The starting design is an antibody Fv, with heavy chain HC and light chain LC, set against a cation transporter from Eubacteriales, or possibly one domain of it. All structures and outcomes here are model predictions, and none has been measured.

Target: MGRIETALIRHYLKPTVTSDLPGRLRLSFKGYQMLPKEALPHLHYVQDVMTMLPGVRGAQVNPRIGTALVTYDASMTNREEILRWIATAVDTGLELAQEIDWTKSDVGEEELATMARRRLALRLGQTKK

Starting design: VH: QVQLQQSGPGLVKPSGTLSLTCAVSGASINLFTLYSWVRQSPGRGLEWIGGILGLGFPNYSPSLKSRVTMSVDQPKNQFSLHLTSVTAADTAVYYCARTPNDVTYWGQGTLVTVSS VL: DIQLTQSPSSLSVSVGDRVTITCRASQAIDDYLAWYQQKPGKAPKLLLYAADKLPSGVPSRFSGSGSGTDFTLTISSLQPEDFATYYCQHNHLVHFFGGGTKVEIK

Predicted structure:
């Protein structure tokens, strides 16, 4: 995957903040109508990834309208850190997708989630071993 | 060796829909490779129409966006272009392309004429 | 919208000449720029990507330079097979082509 493809994916996955209240950040994603139907059962992993960031309590995704509500402890994290974490998660997913031969791989859902979680933990730099 | 083979009608009536298909051989459509359509005419030169990832995220030229649809058929290993409401200004040679790792490879080209 | 202006629109040259073609973007585009060669009746062929990177199989007499707004394609010693039309392309998200530069035999 080159820089041209990566730019397009980042463009579709870059969130817009639609509401910013203490402890509640609402996000919109412009590419939601083009999300493959096969991805819908896997959206619960968004919650798992978002709560890895210390202070994030949850991430509720509504794929029908392409929004997410991120709830967090404002004493532990903030809007800028949450947006940076989302960008890091997107980049990590893109790197993993580049390493897998999707035509030959039988890597299961749980294995993919484990691979992604391990890389994200390293990138937090403060994960509990 | 990966090859692109274009197909579709070379003549389209005004107000009709231009439909072209590009078949990929020698490899499966890669979910994270960009597949594109570009056209060329004497009056406008080379014009990017749009691109689509193998997994189905399209991006279209702003000037054509209202009339363009692109799609990927992974089982048939093909990607397609539909351009609606055509006029004589849409007469051009149409190329499909794929861009693995920023390196672009082109199909053979198809002359499409919009005429009564 | 990004406009790419190529200069010159055409030039007449001899085999062995050093050829320089320029592409100017209406705003900064980093290095999201590619160069293509096209011969009559054929599809374009990629010569350079990311402003200065040479794909496998493209002769080393082709080189590129520039970043931001001003870009140059250079052919160090023109060969008979290099008579063609050359296009620049910006390829970040929305793609745009230059108007072309026709390189003709003198």
């Amino acid at each position: 995957m080159g820089r041209i493809e990566t730019a397009l994916i980042r463009h579709y996955l870059k969130p817009t903040v639609t509401s910013d209240l203490p402890g509640r950040l609402r996000l919109s994603f412009k590419g939601y109508q083009m999300l493959p139907k096969e991805a819908l059962p896997h959206l619960h992993y968004v919650q798992d990834v978002m709560t890895m960031l210390p202070g994030v309590r949850g991430a509720q995704v509504n794929p029908r309208i392409g929004t997410a509500l991120v709830t967090y402890d404002a004493s532990m994290t903030n809007r800028e850190e949450i947006l940076r974490w989302i960008a890091t998660a997107v980049d990590t997913g893109l790197e993993l997708a580049q390493e897998i031969d999707w035509t030959k791989s039988d890597v299961g859902e749980e294995e993919l989630a484990t691979m992604a979680r391990r890389r994200l933990a390293l990138r937090l730099g403060q994960t509990k071993k | 060796q990966v090859q692109l083979q274009q197909s579709g009608p070379g003549l389209v009536k005004p107000s009709g829909t231009l439909s072209l298909t590009c078949a990929v051989s020698g490899a499966s459509i890669n979910l994270f490779t960009l597949y594109s359509w570009v056209r060329q005419s004497p009056g406008r030169g080379l014009e990017w129409i749009g691109g689509i990832l193998g997994l189905g995220f399209p991006n279209y030229s702003p000037s054509l966006k209202s009339r363009v649809t692109m799609s990927v058929d992974q089982p048939k290993n093909q990607f397609s272009l539909h351009l609606t409401s055509v006029t004589a200004a849409d007469t051009a040679v149409y190329y499909c392309a794929r861009t693995p790792n920023d390196v672009t490879y082109w199909g053979q080209g198809t002359l499409v004429t919009v005429s009564s | 919208d990004i406009q790419l202006t190529q200069s010159p629109s055409s030039l007449s040259v001899s085999v062995g000449d050093r050829v320089t073609i320029t592409c100017r973007a209406s705003q900064a585009i980093d290095d999201y720029l590619a160069w293509y060669q096209q011969k009559p009746g054929k599809a374009p062929k990629l010569l350079l990507y990311a402003a200065d990177k040479l794909p496998s199989g493209v002769p080393s007499r082709f080189s590129g330079s520039g970043s931001g707004t001003d870009f140059t394609l250079t052919i160090s010693s023109l060969q008979p097979e290099d008579f063609a039309t050359y296009y620049c392309q910006h390829n970040h998200l929305v793609h745009f082509f230059g108007g072309g530069t026709k390189v003709e035999i003198k």

Numbering is sequential along each chain, and residues without HC or LC belong to the target. The binder straddles the helical stretch from Arg3 to Tyr12. LC Asp31 forms a salt bridge with Arg3, HC Leu53 rests against Glu5, Leu8 and Ile9, and HC Phe57 meets Tyr12 and Met34. The starting design serves as the running best until a step beats it.

Problem: What happens on changing HC Leu53 to Phe in CDR-H2 and HC Pro100 to Glu in CDR-H3?

Solution: The pair comes out ahead in the prediction and is carried forward. HC Phe53 keeps the leucine's partners, Glu5, Leu8 and Ile9, and its ring may cover this largely nonpolar patch more fully. HC Glu100 only grazes Glu5, as the proline did. Elsewhere, HC Leu55 reaches Pro36, HC Asn59 hydrogen-bonds to Tyr12, and HC Asn101 gains a backbone hydrogen bond to Glu5. Neither change can be credited alone.

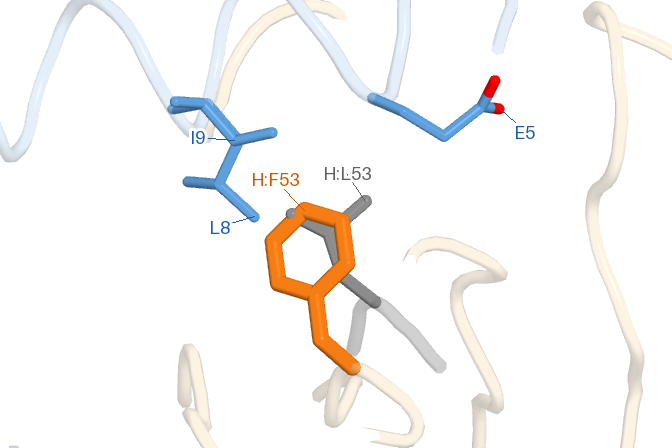
HC Leu53 to Phe beside Glu5, Leu8 and Ile9, with the old side chain gray, the new one orange and target residues blue. The close-ups each come from a single predicted structure, whose polar contacts are dashed; only those that persist from model to model count as bonds in the text.

Problem: How does the design fare with HC Leu55 to Tyr, HC Glu100 to Tyr and HC Asp102 to Leu?

Solution: The set is computed to be very unfavorable, and no reliable pose emerges. HC Asp102 had hydrogen-bonded to the backbone of Arg3 and Ile4. Leucine removes a like charge near Glu5 but cannot make those bonds. The two bulky tyrosines may also contribute.

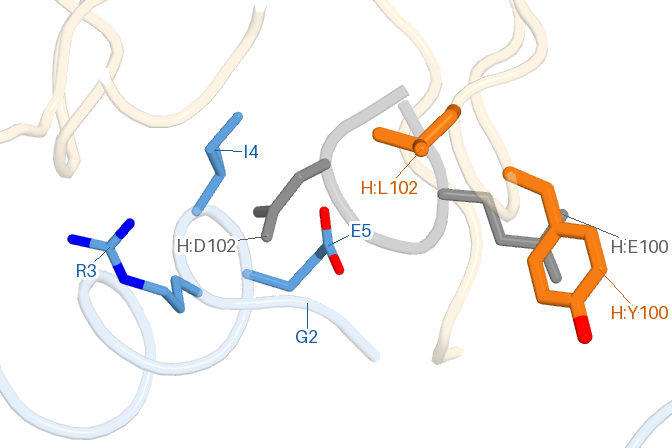
HC Asp102 to Leu and HC Glu100 to Tyr, overlaid on the earlier pose near Gly2, Arg3, Ile4 and Glu5.

Problem: What does HC Phe57 to Trp do in CDR-H2?

Solution: The prediction is about level, so the running best stands. The larger ring keeps Tyr12 and Met34 and trades Leu35 for Leu13, while HC Asn59 loses its hydrogen bond to Tyr12. Either aromatic seems to suit this nonpolar surface.

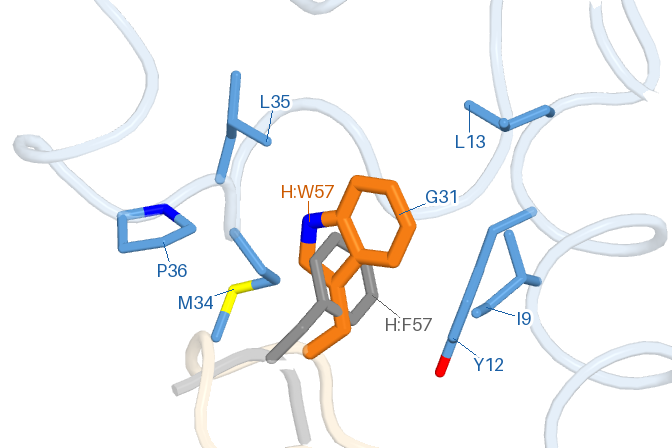
HC Phe57 to Trp among Tyr12, Leu13, Met34 and Leu35.

Problem: What follows from HC Leu55 to Glu, HC Phe57 to Ser and HC Thr99 to Asn?

Solution: These are expected to hurt badly, and the model cannot place the binder with confidence. The old side chains touched Pro36, the Tyr12 and Met34 patch, and Ile4, respectively. More polar replacements plausibly cover these greasy surfaces poorly.

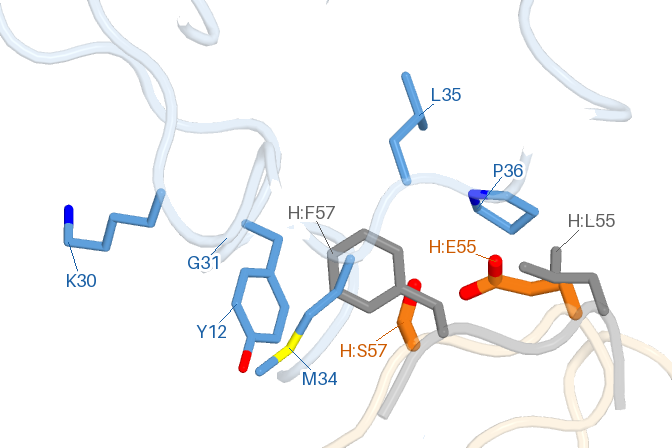
HC Phe57 to Ser and HC Leu55 to Glu, overlaid on the earlier pose near Tyr12, Met34, Leu35 and Pro36.

Problem: Where do HC Leu55 to Glu, HC Glu100 to Asp and LC Tyr32 to Ser leave the design?

Solution: It comes out far behind in the prediction, with its pose uncertain. Serine removes the CDR-L1 ring that lay against Arg3, and glutamate again puts charge where leucine met Pro36. Either could be costly.

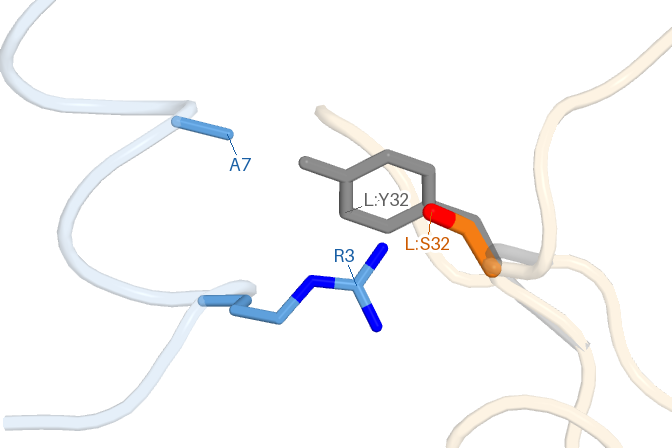
LC Tyr32 to Ser, overlaid on the earlier pose near Arg3 and Ala7.

Problem: What comes of HC Phe53 to Tyr, HC Asp102 to Asn and, in CDR-L3, LC Leu93 to Arg?

Solution: The trio is computed to be strongly unfavorable and yields no trustworthy pose. Arginine brings charge where leucine met Ala7, Leu8 and His11, tyrosine adds a hydroxyl near Leu8 and Ile9, and asparagine may weaken the bonds to the helix backbone. Their effects cannot be separated.

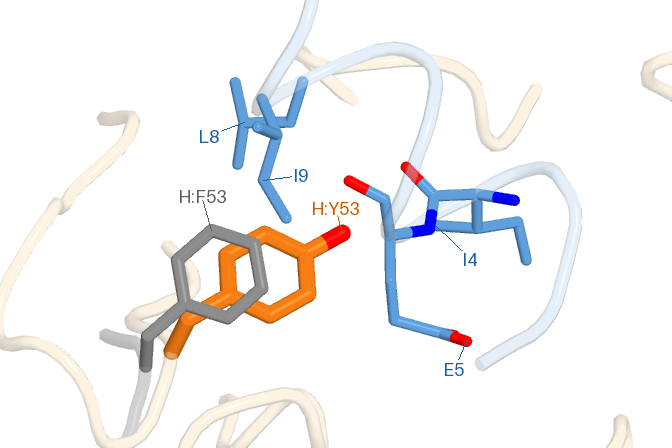
HC Phe53 to Tyr, overlaid on the earlier pose near Ile4, Glu5, Leu8 and Ile9.

Problem: How does HC Gly56 to Asn play out in CDR-H2?

Solution: It makes little predicted difference and is not kept. A faint contact with Met34 becomes a faint one with Gln33. Gains and losses elsewhere appear to cancel: HC Phe53 reaches Met34, for example, while HC Leu55 leaves Pro36.

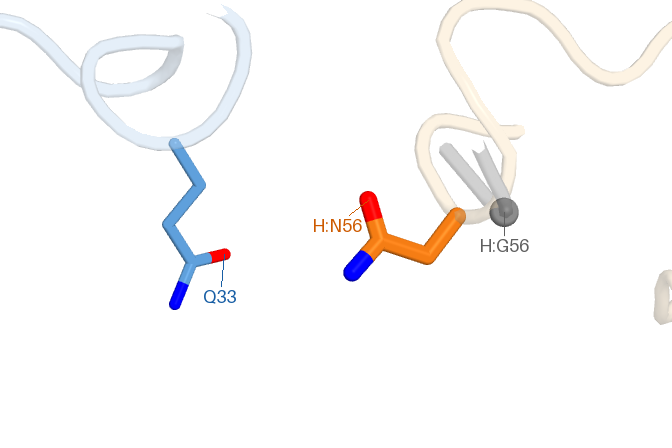
HC Gly56 to Asn near Gln33, with the old binder overlaid on the new pose.

Problem: What is the effect of LC Tyr32 to Trp?

Solution: This change is expected to help, and it joins the running best. Tyrosine lay against Arg3 alone, whereas tryptophan also reaches Ile4 and Ala7. Its broader ring probably buries more of the helix, outweighing the contact HC Asp102 loses with Ile4.

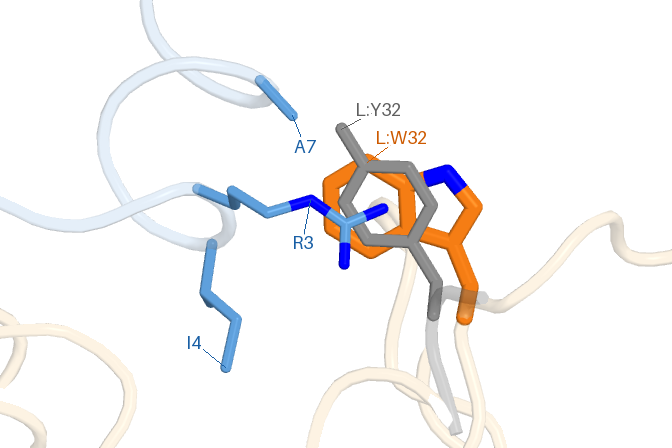
LC Tyr32 to Trp beside Arg3, Ile4 and Ala7.

Problem: What results from HC Phe53 to Leu with HC Gly56 to Gln?

Solution: The pair falls far behind in the prediction. Leucine keeps the ring's partners, and glutamine settles against Met34. HC Pro58 gains a backbone hydrogen bond to Tyr12, but HC Asn59 loses its own bond there and HC Phe32 leaves Trp102. Thinner coverage of the helix or a shifted loop could be responsible.

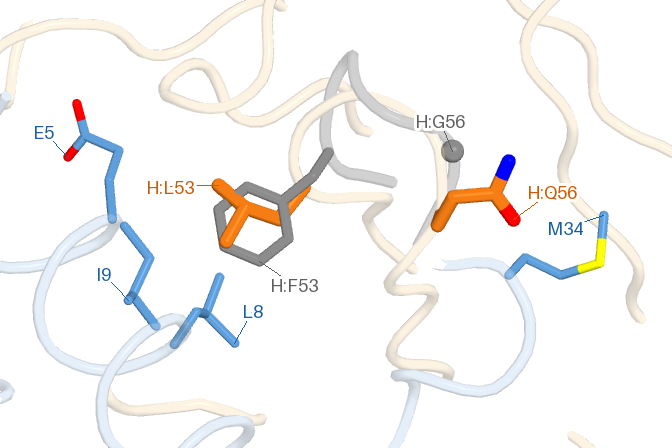
HC Phe53 to Leu and HC Gly56 to Gln near Glu5, Leu8, Ile9 and Met34, with the old binder overlaid on the new pose.

Problem: What does the model make of HC Leu31 to Arg in CDR-H1?

Solution: It is computed to be unfavorable. Neither side chain touches the target consistently, so the contacts do not explain the result.

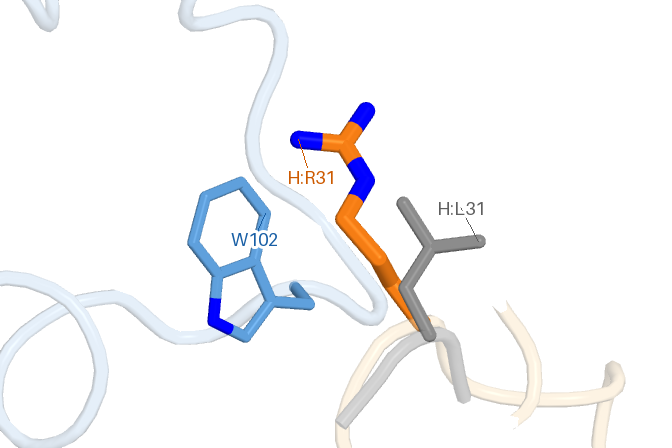
HC Leu31 to Arg, shown with Trp102.

Problem: How does HC Leu55 to Ile compare?

Solution: Isoleucine is expected to hurt, although it meets Pro36 just as leucine does. The contacts offer no reason, but branching closer to the backbone may suit this loop less well.

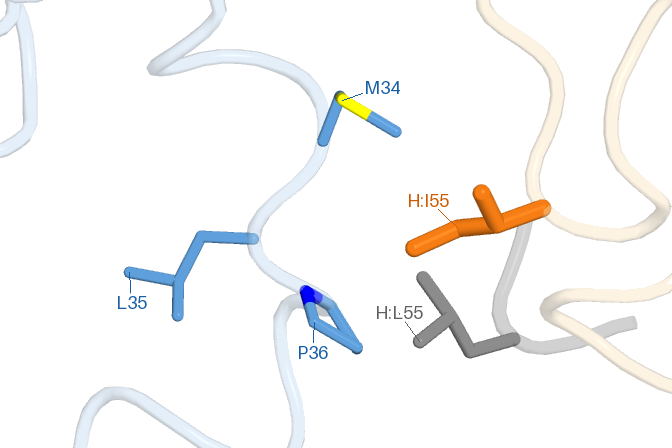
HC Leu55 to Ile near Met34, Leu35 and Pro36.

Problem: What about HC Phe53 to Ile with HC Gly56 to Asp?

Solution: This pair comes out behind in the prediction. Isoleucine retains Glu5, Leu8 and Ile9, while aspartate finds no lasting partner. HC Pro58 gains a backbone bond to Tyr12 and HC Asp102 regains Ile4, but contacts with Leu35, Pro36 and Trp102 disappear, suggesting a looser fit beside the helix.

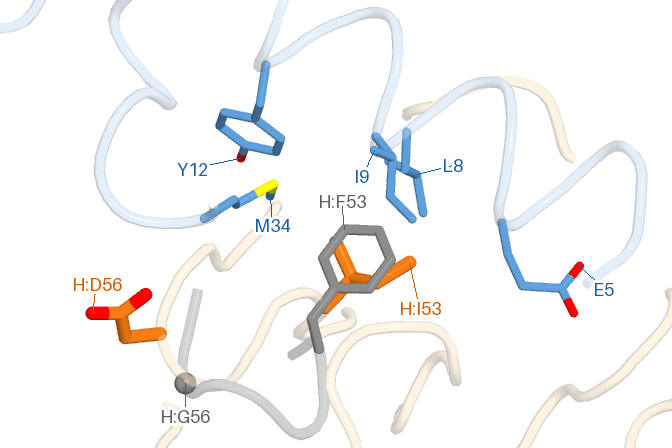
HC Phe53 to Ile and HC Gly56 to Asp near Glu5, Leu8, Ile9 and Met34, with the old binder overlaid on the new pose.

Problem: What happens with HC Asn30 to Ile, HC Asn59 to Val and HC Asn101 to Leu, one in each heavy-chain CDR?

Solution: The set is computed to be favorable and becomes the running best. HC Ile30 rests against Trp102, which asparagine only brushed. HC Val59 keeps Leu8 and replaces a hydrogen bond to Tyr12 with nonpolar contact. HC Leu101 gives up a bond to the Met1 backbone and hardly meets the target. HC Asp102 loses its bond to Arg3, while HC Leu34 and LC Asp31 gain backbone bonds to Glu5 and Arg3, and LC His95 reaches Ile4. Better nonpolar coverage may explain the gain, though no change is isolated.

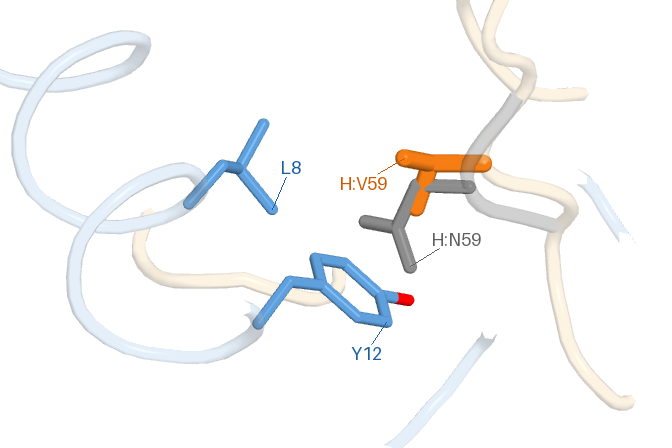
HC Asn59 to Val beside Leu8 and Tyr12.

Problem: How do HC Phe53 to Trp and HC Tyr60 to Leu turn out?

Solution: They are expected to hurt greatly, leaving the binder's placement in doubt. Tryptophan may be too large where phenylalanine fitted against the helix. HC Tyr60 only skimmed Met34, but it could be supporting the binder's own structure.

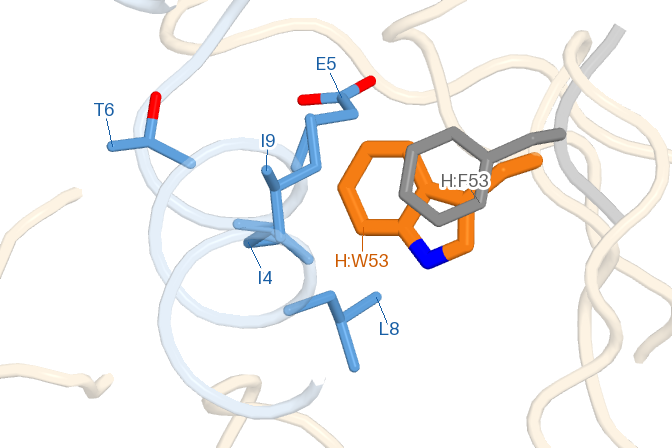
HC Phe53 to Trp, overlaid on the earlier pose near Glu5, Leu8 and Ile9.

Problem: What follows from HC Thr33 to Ser, HC Phe53 to Met and HC Leu55 to Asp?

Solution: The design drops far behind in the prediction. Serine grazes Glu5 much as threonine did, but methionine misses Leu8 and aspartate leaves Pro36. Although HC Phe32 picks up Ile9, both it and HC Ile30 lose Trp102, and HC Phe57 loses Leu35. Reduced nonpolar contact is a likely cause.

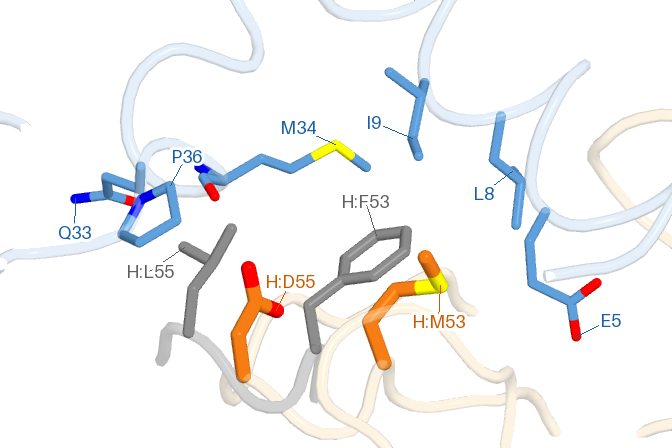
HC Phe53 to Met and HC Leu55 to Asp near Glu5, Leu8, Ile9, Met34 and Pro36.

Problem: What does LC His95 to Leu do in CDR-L3?

Solution: On its own it is computed to be very unfavorable, with no dependable pose. Histidine lay against Ile4, which might seem to invite leucine. Its flat shape or polar nitrogens may be needed to organize this part of the site.

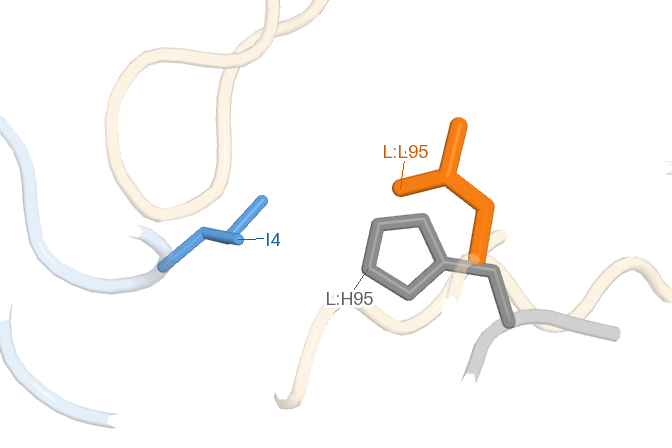
LC His95 to Leu, overlaid on the earlier pose near Ile4.

Problem: Where do HC Phe57 to Leu and LC Asn91 to Asp lead?

Solution: Together they are expected to hurt severely. Leucine holds Tyr12 and Met34 but loses Gly31, Leu35 and Pro36. Aspartate still meets Ile4, now placing charge against a nonpolar side chain, and LC Asp31 loses its backbone bond to Arg3. Both changes may carry a cost.

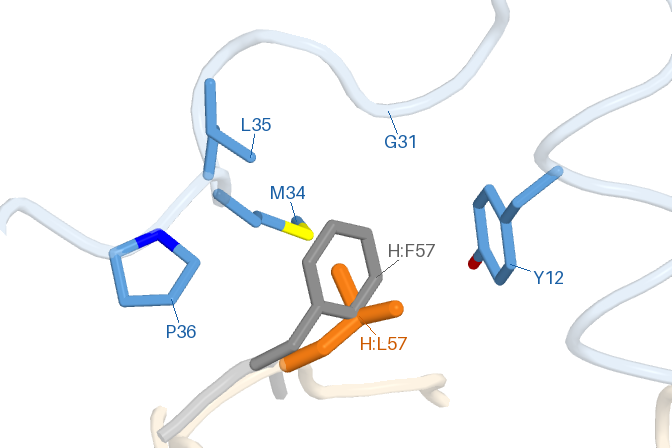
HC Phe57 to Leu among Tyr12, Gly31, Met34, Leu35 and Pro36.

The overall best carries HC Ile30, HC Phe53, HC Val59, HC Glu100, HC Leu101 and LC Trp32. It comes out far ahead of the start in the prediction, with a confidently modelled interface.

Final design: VH: QVQLQQSGPGLVKPSGTLSLTCAVSGASIILFTLYSWVRQSPGRGLEWIGGIFGLGFPVYSPSLKSRVTMSVDQPKNQFSLHLTSVTAADTAVYYCARTELDVTYWGQGTLVTVSS VL: DIQLTQSPSSLSVSVGDRVTITCRASQAIDDWLAWYQQKPGKAPKLLLYAADKLPSGVPSRFSGSGSGTDFTLTISSLQPEDFATYYCQHNHLVHFFGGGTKVEIK

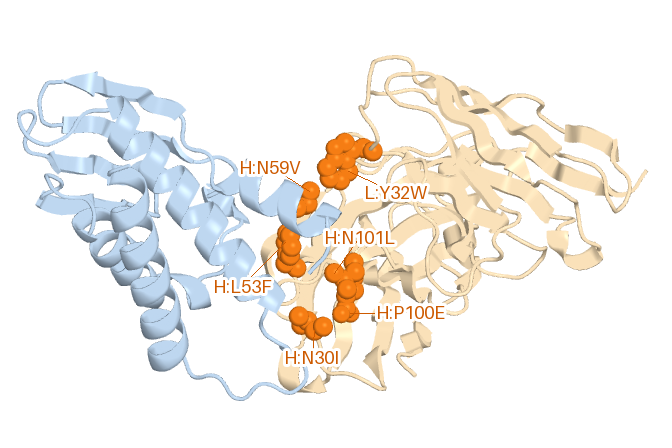
The whole final complex, with the target pale blue, the binder pale orange and side chains that differ from the start as orange spheres.

The predictions favor broad nonpolar coverage of the target's first helix and its neighboring patches. Aromatic rings carry much of it: LC Trp32 over Arg3, Ile4 and Ala7, HC Phe53 over Glu5, Leu8 and Ile9, and HC Phe57, where tryptophan is also tolerated, between Tyr12 and Met34. Aliphatic side chains fill in around them, with HC Ile30 at Trp102, HC Leu55 at Pro36, HC Val59 at Leu8 and Tyr12, and LC Leu93 at Ala7, Leu8 and His11. The favored design also keeps the LC Asp31 salt bridge to Arg3, with LC Asn91 and LC His95 against Ile4.

The predictions argue against shrinking those rings, enlarging HC Phe53 or putting charge on the nonpolar patches, though that evidence comes from combined changes. Single changes warn against arginine at HC Leu31, isoleucine at HC Leu55 and, most strongly, leucine at LC His95.